# Refining a minibinder against limonene-1,2-epoxide hydrolase

The starting design was a helical minibinder of 93 residues, modelled against a bacterial limonene-1,2-epoxide hydrolase.

Target sequence: MKIAGALLALALLAGSAQAQDTDASRLATAREMIHAWKVADWRKVADLFAEDGSLKSMMLPPVNGREAIYARIAALGKGAPDGVTLDVAHIGVIDGLVFMERTDRFTYNGHPGAVPVVGVLDIRGGKVKEWREYYDRASLEKALKGEP

Starting binder sequence: GKKLSFQTIIMLAQIAVSVEELEELKEELKEALKSSTNEKIKKEAIELFDEIIETYKKYEEGDDEASLKLSLLFLALVKQEDAYEEDQIEQNQ

In silico complex, binder last:
Amino acid sequence: MKIAGALLALALLAGSAQAQDTDASRLATAREMIHAWKVADWRKVADLFAEDGSLKSMMLPPVNGREAIYARIAALGKGAPDGVTLDVAHIGVIDGLVFMERTDRFTYNGHPGAVPVVGVLDIRGGKVKEWREYYDRASLEKALKGEP
Amino acid sequence: GKKLSFQTIIMLAQIAVSVEELEELKEELKEALKSSTNEKIKKEAIELFDEIIETYKKYEEGDDEASLKLSLLFLALVKQEDAYEEDQIEQNQ
């Protein structure tokens, strides 16, 4: 009888079960991101993106790549050393995308800012592949200029 | 208004919605750089900003590679702002 060959084939077919993305795992990554922003850990913010991840603000040119994202937010650390509070009002998962409605609260060069934002995050394998941001640009511009 | 710092100009350029807005920010950058006596730093910063403007034009025309190039150019501009700040510290001693 050739029983050993069938058992070996079954063992090979039982291969690695990989952790799957779930709504809960996506929300956990989103909470890690929110915390990184709050504590001004700009390196961690960038590291939560996939290496080829992107940050897309409305109709603006996207910021492509983890290191370009780091560079874009590192200058923020000079002006906003206390971080950015992503003050979430609502968060949920729709079709595998994390949606959050929030207000971003910060102090930039000594001037307080508050910008209402809706974000949509495509999170895969614990990393942000794409983050789309929708916000009032005029409010952000005013905060950066130190205007009331 | 207020005279904008090089740092703030970089942040505003990242949210610019037109070539015209970038050209206005370039003039602000020339003004911000007047305090430096280091002509190399001033020249390199303006050259990077010009390249950002030209790359932004390509992005508006639908060049997919332009968005990646913009990301890299802004990285370079952040590094140039670091060099400018170090130069300002040395110059004022």

Helix 1 of the binder laid M11, L12 and I15 against a largely nonpolar target surface that included L60, L76, L140 and L144, while binder Q14 met target R72. From helices 3 and 4, binder Y56, Y59, S67 and L70 gathered around the target loop carrying P61 and P62. Salt bridges joined binder E21 to target R137, and binder E81 and D82 to target K78.

Every structure and effect described here came from computational prediction rather than measurement. Each design was made from the best one so far, called the baseline, and compared with it.

## 1. E21->D

Put simply, E21->D left the binder predicted to stick about as tightly as before. Binder E21, in helix 2, had formed a salt bridge with target R137 while lying near the like charge of target E141. The shorter aspartate only grazed R137, so losing an attraction may have been offset by easing a repulsion. The change was not kept.

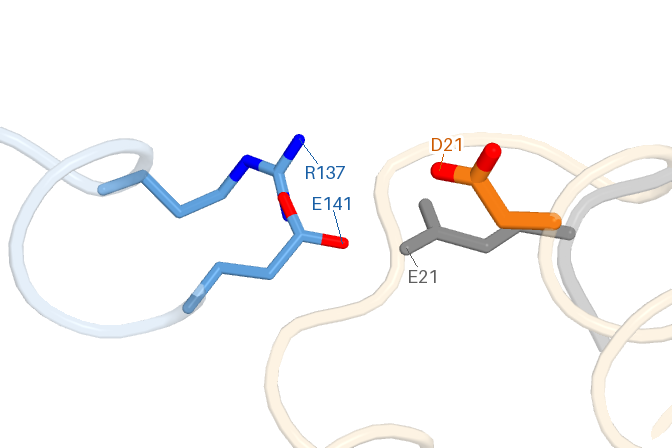
E21->D near target R137 and E141, with the old side chain in gray, the new one in orange and target residues in blue. In every panel, a dashed line is a polar contact in that particular model; the text follows the consensus of the predictions, so the two can differ.

## 2. Y59->R and S67->M

Judged against the baseline, the design with Y59->R and S67->M had a far looser predicted hold. Binder Y59 had rested on target P61 and P62, whereas arginine reached only P61. Methionine at binder position 67 touched both prolines but gave up serine's hydrogen bond to target N64. Aromatic rings stack well on proline, so losing the tyrosine may have hurt, although the methionine could also have been responsible. Both changes were dropped.

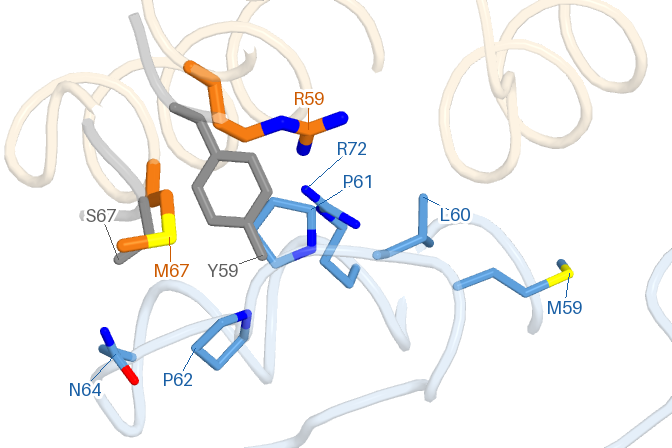
Y59->R and S67->M beside target P61, P62 and N64.

## 3. Q14->R

With Q14->R introduced, the predicted affinity fell sharply. Binder Q14, in helix 1, had leaned on target R72 and hydrogen-bonded to it. The arginine design could not be placed reliably on the target, leaving no new contacts to interpret. Repulsion between neighboring positive charges was a reasonable guess at the cause. The baseline stood.

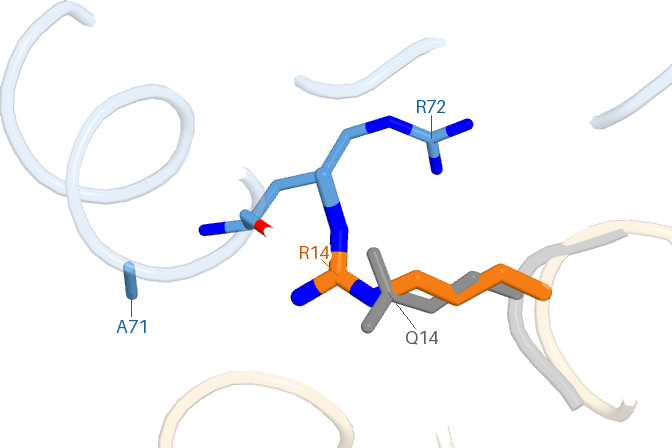
Q14->R with target A71 and R72.

## 4. Q14->E and I15->W

After Q14->E and I15->W, the modelled interface was plausibly much less stable. Glutamate still lay against target R72, now with a hydrogen bond involving the backbone. Binder I15 had nestled among target L60, R137, L140 and E141; tryptophan kept the backbone hydrogen bond to R137 but packed against target S57 instead.

New contacts from binder V17 to target L60 and from binder D64 to target N64 did not compensate. The indole may have been too bulky for this spot, though its effect was not isolated. Neither change was kept.

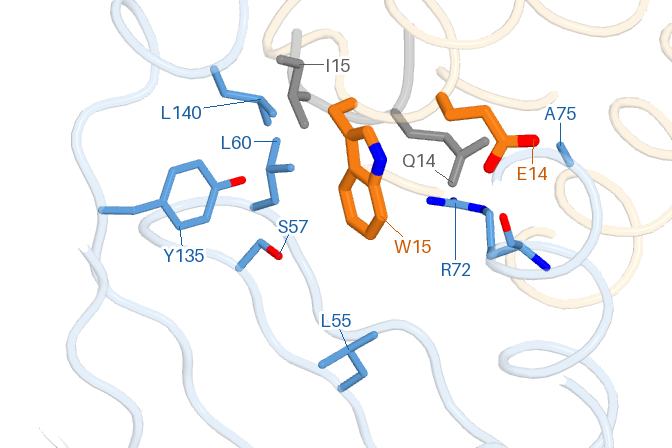
Q14->E and I15->W among target S57, L60, R72 and L140.

## 5. E21->L and E81->V

The predicted consequence of E21->L and E81->V was weakened binding. Leucine gave up the salt bridge to target R137, and valine, in helix 4, lost the one to target K78 without finding a steady partner. Binder V17 gained contact with target L60, while binder I15 stopped packing against R137. Removing acids opposite basic residues probably cost some attraction, but the share of each change was unclear. Both were discarded.

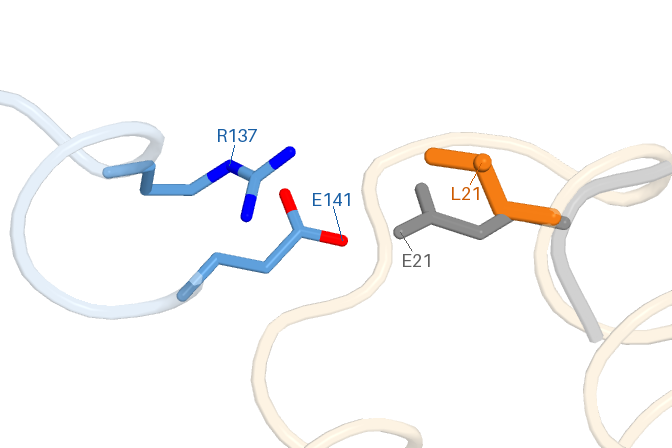
E21->L near target R137 and E141.

## 6. S67->V

In plain terms, S67->V was predicted to make the binder stick more tightly. Valine, in helix 4, kept serine's contact with target P62 and lost its hydrogen bond to target N64. Nearby, binder Y59 gained a hydrogen bond to the backbone of target M59. A compact nonpolar side chain may have suited the proline surface better and helped its neighbor settle. This design became the baseline.

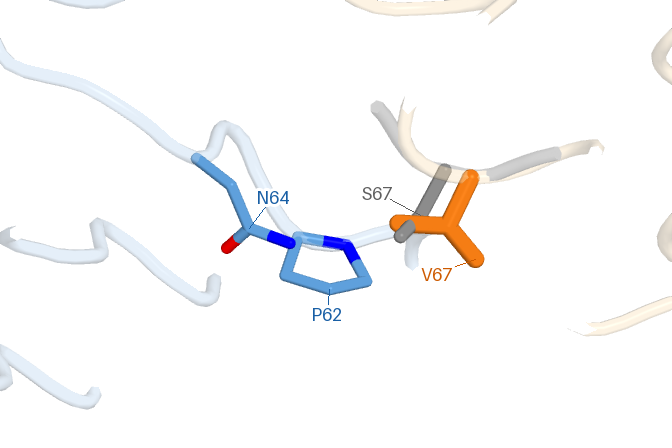
S67->V beside target P62 and N64.

## 7. S71->A

Compared with the new baseline, the S71->A design's computed hold was neither firmer nor looser. Binder S71 had only brushed target P62, V63, N64 and A68, and alanine brushed just A68, so there was apparently little to lose at this position. Elsewhere, binder M11 gained packing with target Y108, binder Q7 lost hydrogen bonds to target A75 and Y108, and binder I15 lost packing with target R137. The serine stayed.

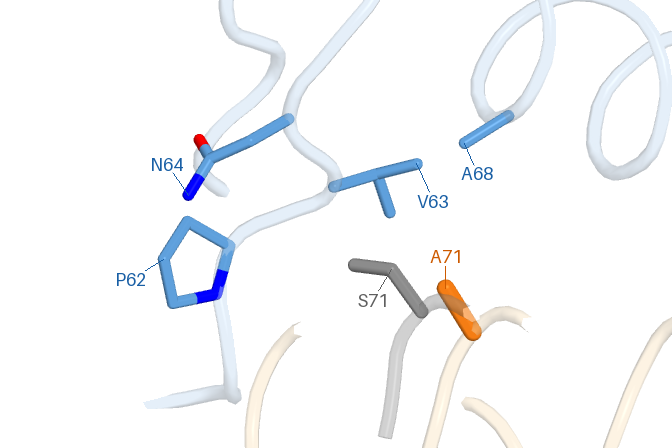
S71->A with target P62, V63, N64 and A68.

## 8. Q14->Y and Y59->W

Once Q14->Y and Y59->W were introduced, the predicted affinity rose. Tyrosine at binder position 14 gave up the hydrogen bond to target R72 but still lay against that residue and also reached target V63. Tryptophan, in helix 3, traded the hydrogen bond to the backbone of target M59 for packing across target M59, L60 and P61.

Broader aromatic contact seemed to outweigh the lost hydrogen bonds, although neither change could be credited alone. Both entered the baseline.

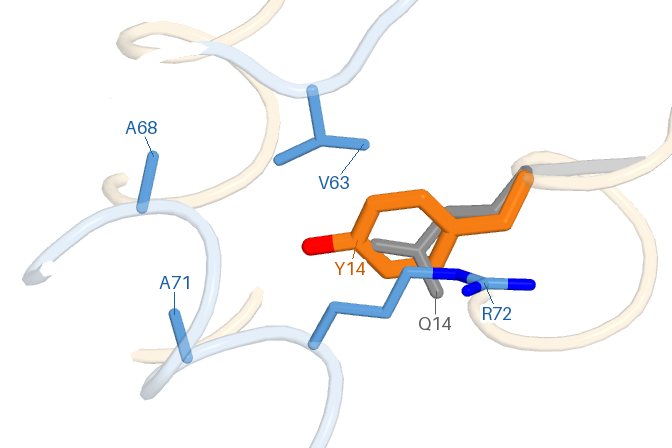
Q14->Y among target V63, A68, A71 and R72.

## 9. Y14->A and Y84->F

Following Y14->A and Y84->F, the modelled interface was plausibly less stable. Alanine lost the ring's packing against target V63 and R72, and made only faint contact with target L60 and R72. Binder position 84, in helix 4, had no lasting target contact as either residue. That made the missing ring at position 14 the likelier cause, without proving it. Both tyrosines were retained.

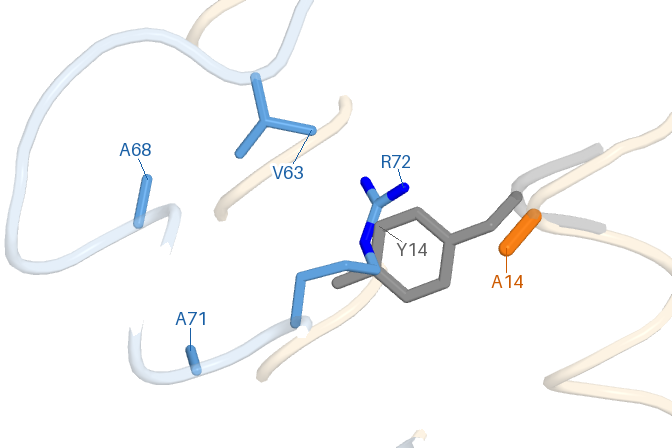
Y14->A among target V63, A68, A71 and R72.

## 10. M11->Q

The computed consequence of M11->Q was greatly weakened binding. Binder M11 had fitted against target A75, L76 and L144, and with glutamine no dependable binding arrangement emerged. The two side chains are similar in length, which suggested that the trouble lay in offering a polar amide to a nonpolar patch. The baseline kept methionine.

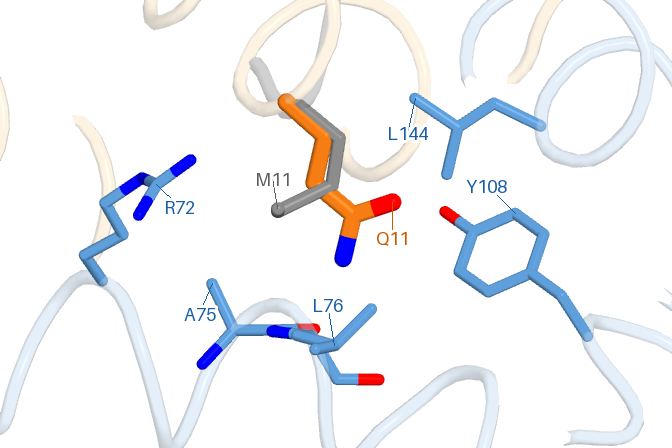
M11->Q, laid onto the earlier design's pose, with target A75, L76, Y108 and L144.

## 11. I15->F

Simply put, I15->F was predicted to make the binder stick less tightly. Isoleucine had packed against target L60, L140 and E141. Phenylalanine kept L140 and the backbone hydrogen bond to target R137, but exchanged the other partners for target Y135 and L144. Binder Q7 also lost its contacts with target Y108 and its hydrogen bond to target A75, hinting that the larger ring disturbed the seating of helix 1. The change was dropped.

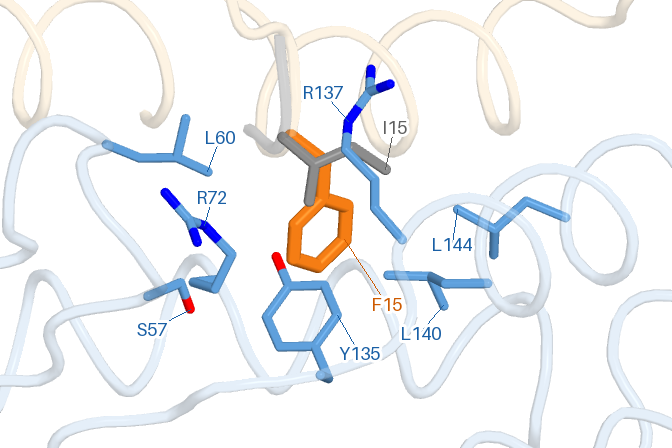
I15->F among target L60, Y135, R137, L140 and L144.

## 12. Q7->L and V17->E

Set against the baseline, the design with Q7->L and V17->E had a firmer predicted hold. Leucine, in helix 1, gave up glutamine's hydrogen bonds to target Y108 and the A75 backbone, and rested on target A75 and K78. In the binder loop after that helix, glutamate preserved valine's packing against target R137 and added a salt bridge to it. Either the nonpolar fit or the charge pairing could have helped. Both changes were carried forward.

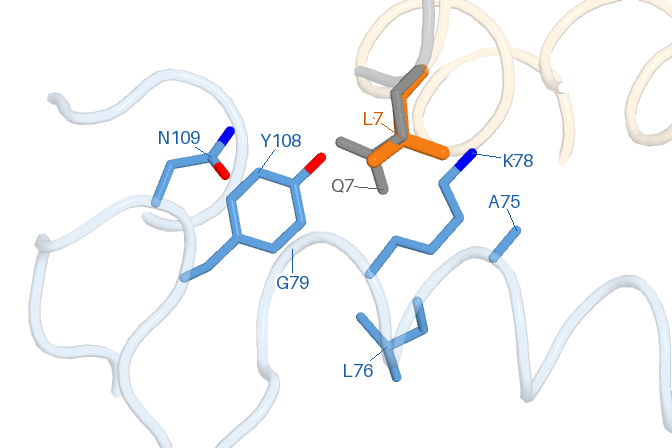
Q7->L beside target A75, K78 and Y108.

## 13. L68->E

With L68->E in place, the computed affinity rose. Binder position 68, in helix 4, only skimmed target N64 before and after, so the contacts did not explain the gain. The glutamate joined the baseline.

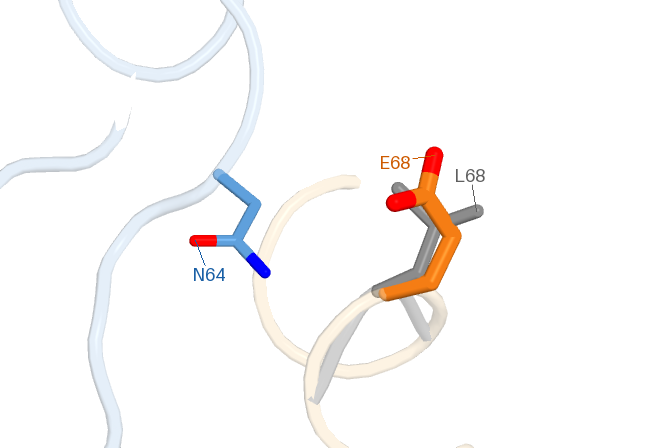
L68->E near target N64.

## 14. E17->I and E21->Q

After E17->I and E21->Q, the modelled interface was plausibly as stable as before. Isoleucine still packed against target R137 and glutamine lightly touched it, but the salt bridges from both binder positions were gone. Charge pairing with R137 therefore seemed dispensable in this setting, perhaps because packing from position 17 remained. The baseline was unchanged.

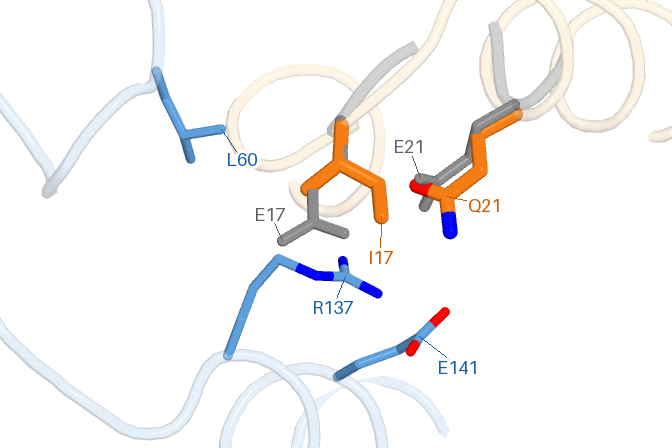
E17->I and E21->Q with target L60, R137 and E141.

## 15. E17->D

The predicted result of E17->D was preserved binding. The shorter acid maintained both the packing and the salt bridge with target R137, and binder T8 picked up a hydrogen bond to target N109. This loop position appeared to tolerate the difference in reach. With no clear gain, glutamate stayed.

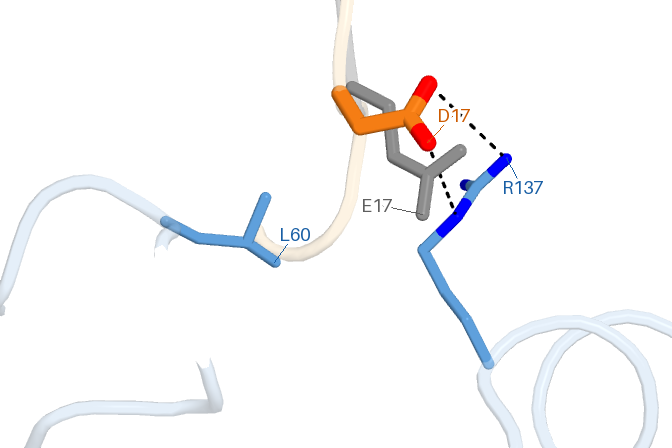
E17->D beside target L60 and R137.

## 16. M11->G and E21->Q

In short, M11->G with E21->Q was predicted to make the binder stick far less tightly. Glycine lost methionine's packing against target A75, L76 and L144, making a backbone hydrogen bond to target Y108 instead. Glutamine replaced the salt bridge to target R137 with a hydrogen bond.

The binder also shifted. Its L7 moved from target A75 and K78 to G79 and Y108, its T8 lost a hydrogen bond to target Y108, and its S5 gained one to target N109. Since E21->Q had been tolerated in design 14, the vacated nonpolar patch was the more probable cause. Neither change was kept.

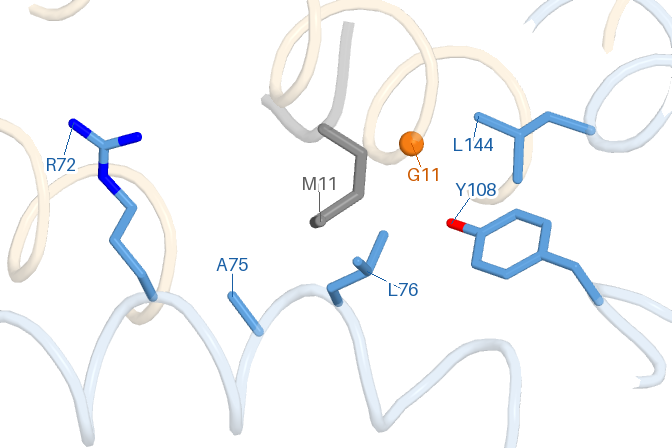
M11->G among target A75, L76, Y108 and L144.

## 17. L75->V and E85->D

Relative to the baseline, the design with L75->V and E85->D had much the same predicted hold. Valine lost leucine's contact with target E67 but stayed on target A68 and A71, while aspartate maintained the salt bridge to target K78. Both changes shortened a side chain in helix 4 without altering its character, which probably explained the tolerance. Neither was adopted.

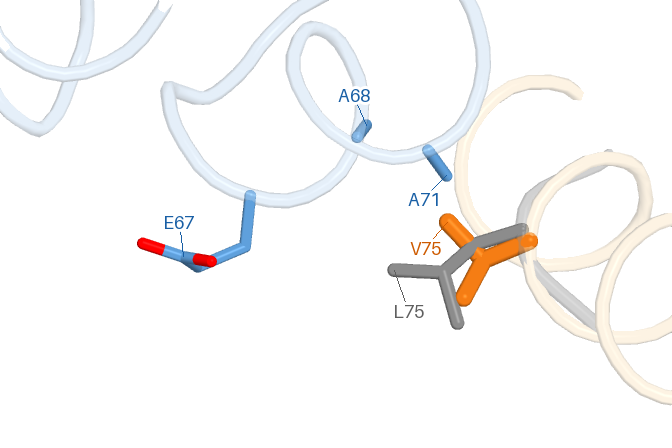
L75->V beside target E67, A68 and A71.

## The best design and what this target wants

Design 13 was the best overall, with far stronger predicted binding than the start and a confidently modelled interface. It carried Q7->L, Q14->Y, V17->E, Y59->W, S67->V and L68->E.

Final binder sequence: GKKLSFLTIIMLAYIAESVEELEELKEELKEALKSSTNEKIKKEAIELFDEIIETYKKWEEGDDEAVEKLSLLFLALVKQEDAYEEDQIEQNQ

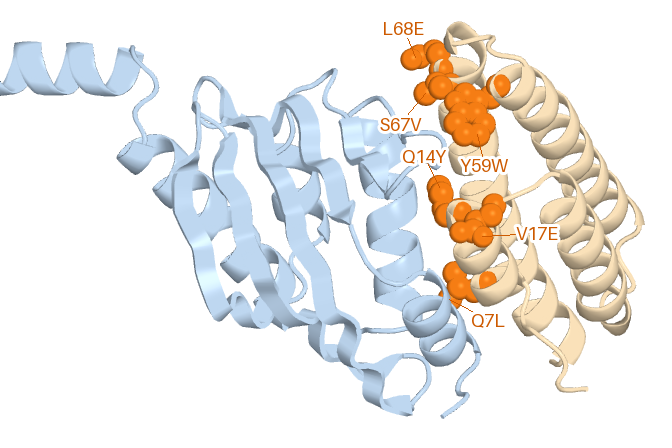
The whole final complex, with the target in pale blue, the binder in pale orange and side chains that differ from the start as orange spheres.

The predictions favored a closely fitted nonpolar face on binder helix 1. Methionine at position 11 covered target A75, L76 and L144, and isoleucine at 15 suited the surface around target L140 better than phenylalanine did. Leucine at 7 and tyrosine at 14, the latter against target V63 and R72, each belonged to a favorable pair of changes.

Around target P61 and P62, the predictions favored a compact valine at binder position 67 alongside aromatic rings, with Y56 and W59 present in the best design. Binder acids at 81, 82 and 85 faced target K78, and those at 17 and 21 faced target R137, although the R137 salt bridges appeared replaceable. Glutamate at binder position 68 was favored for no evident reason.

In the binder, the predictions argued against a polar residue at 11, arginine at 14 and a bulky ring at 15. With less certainty, because the changes came in pairs, they also discouraged glycine at 11, alanine at 14, arginine at 59 with methionine at 67, and removing the acids at 21 and 81 together.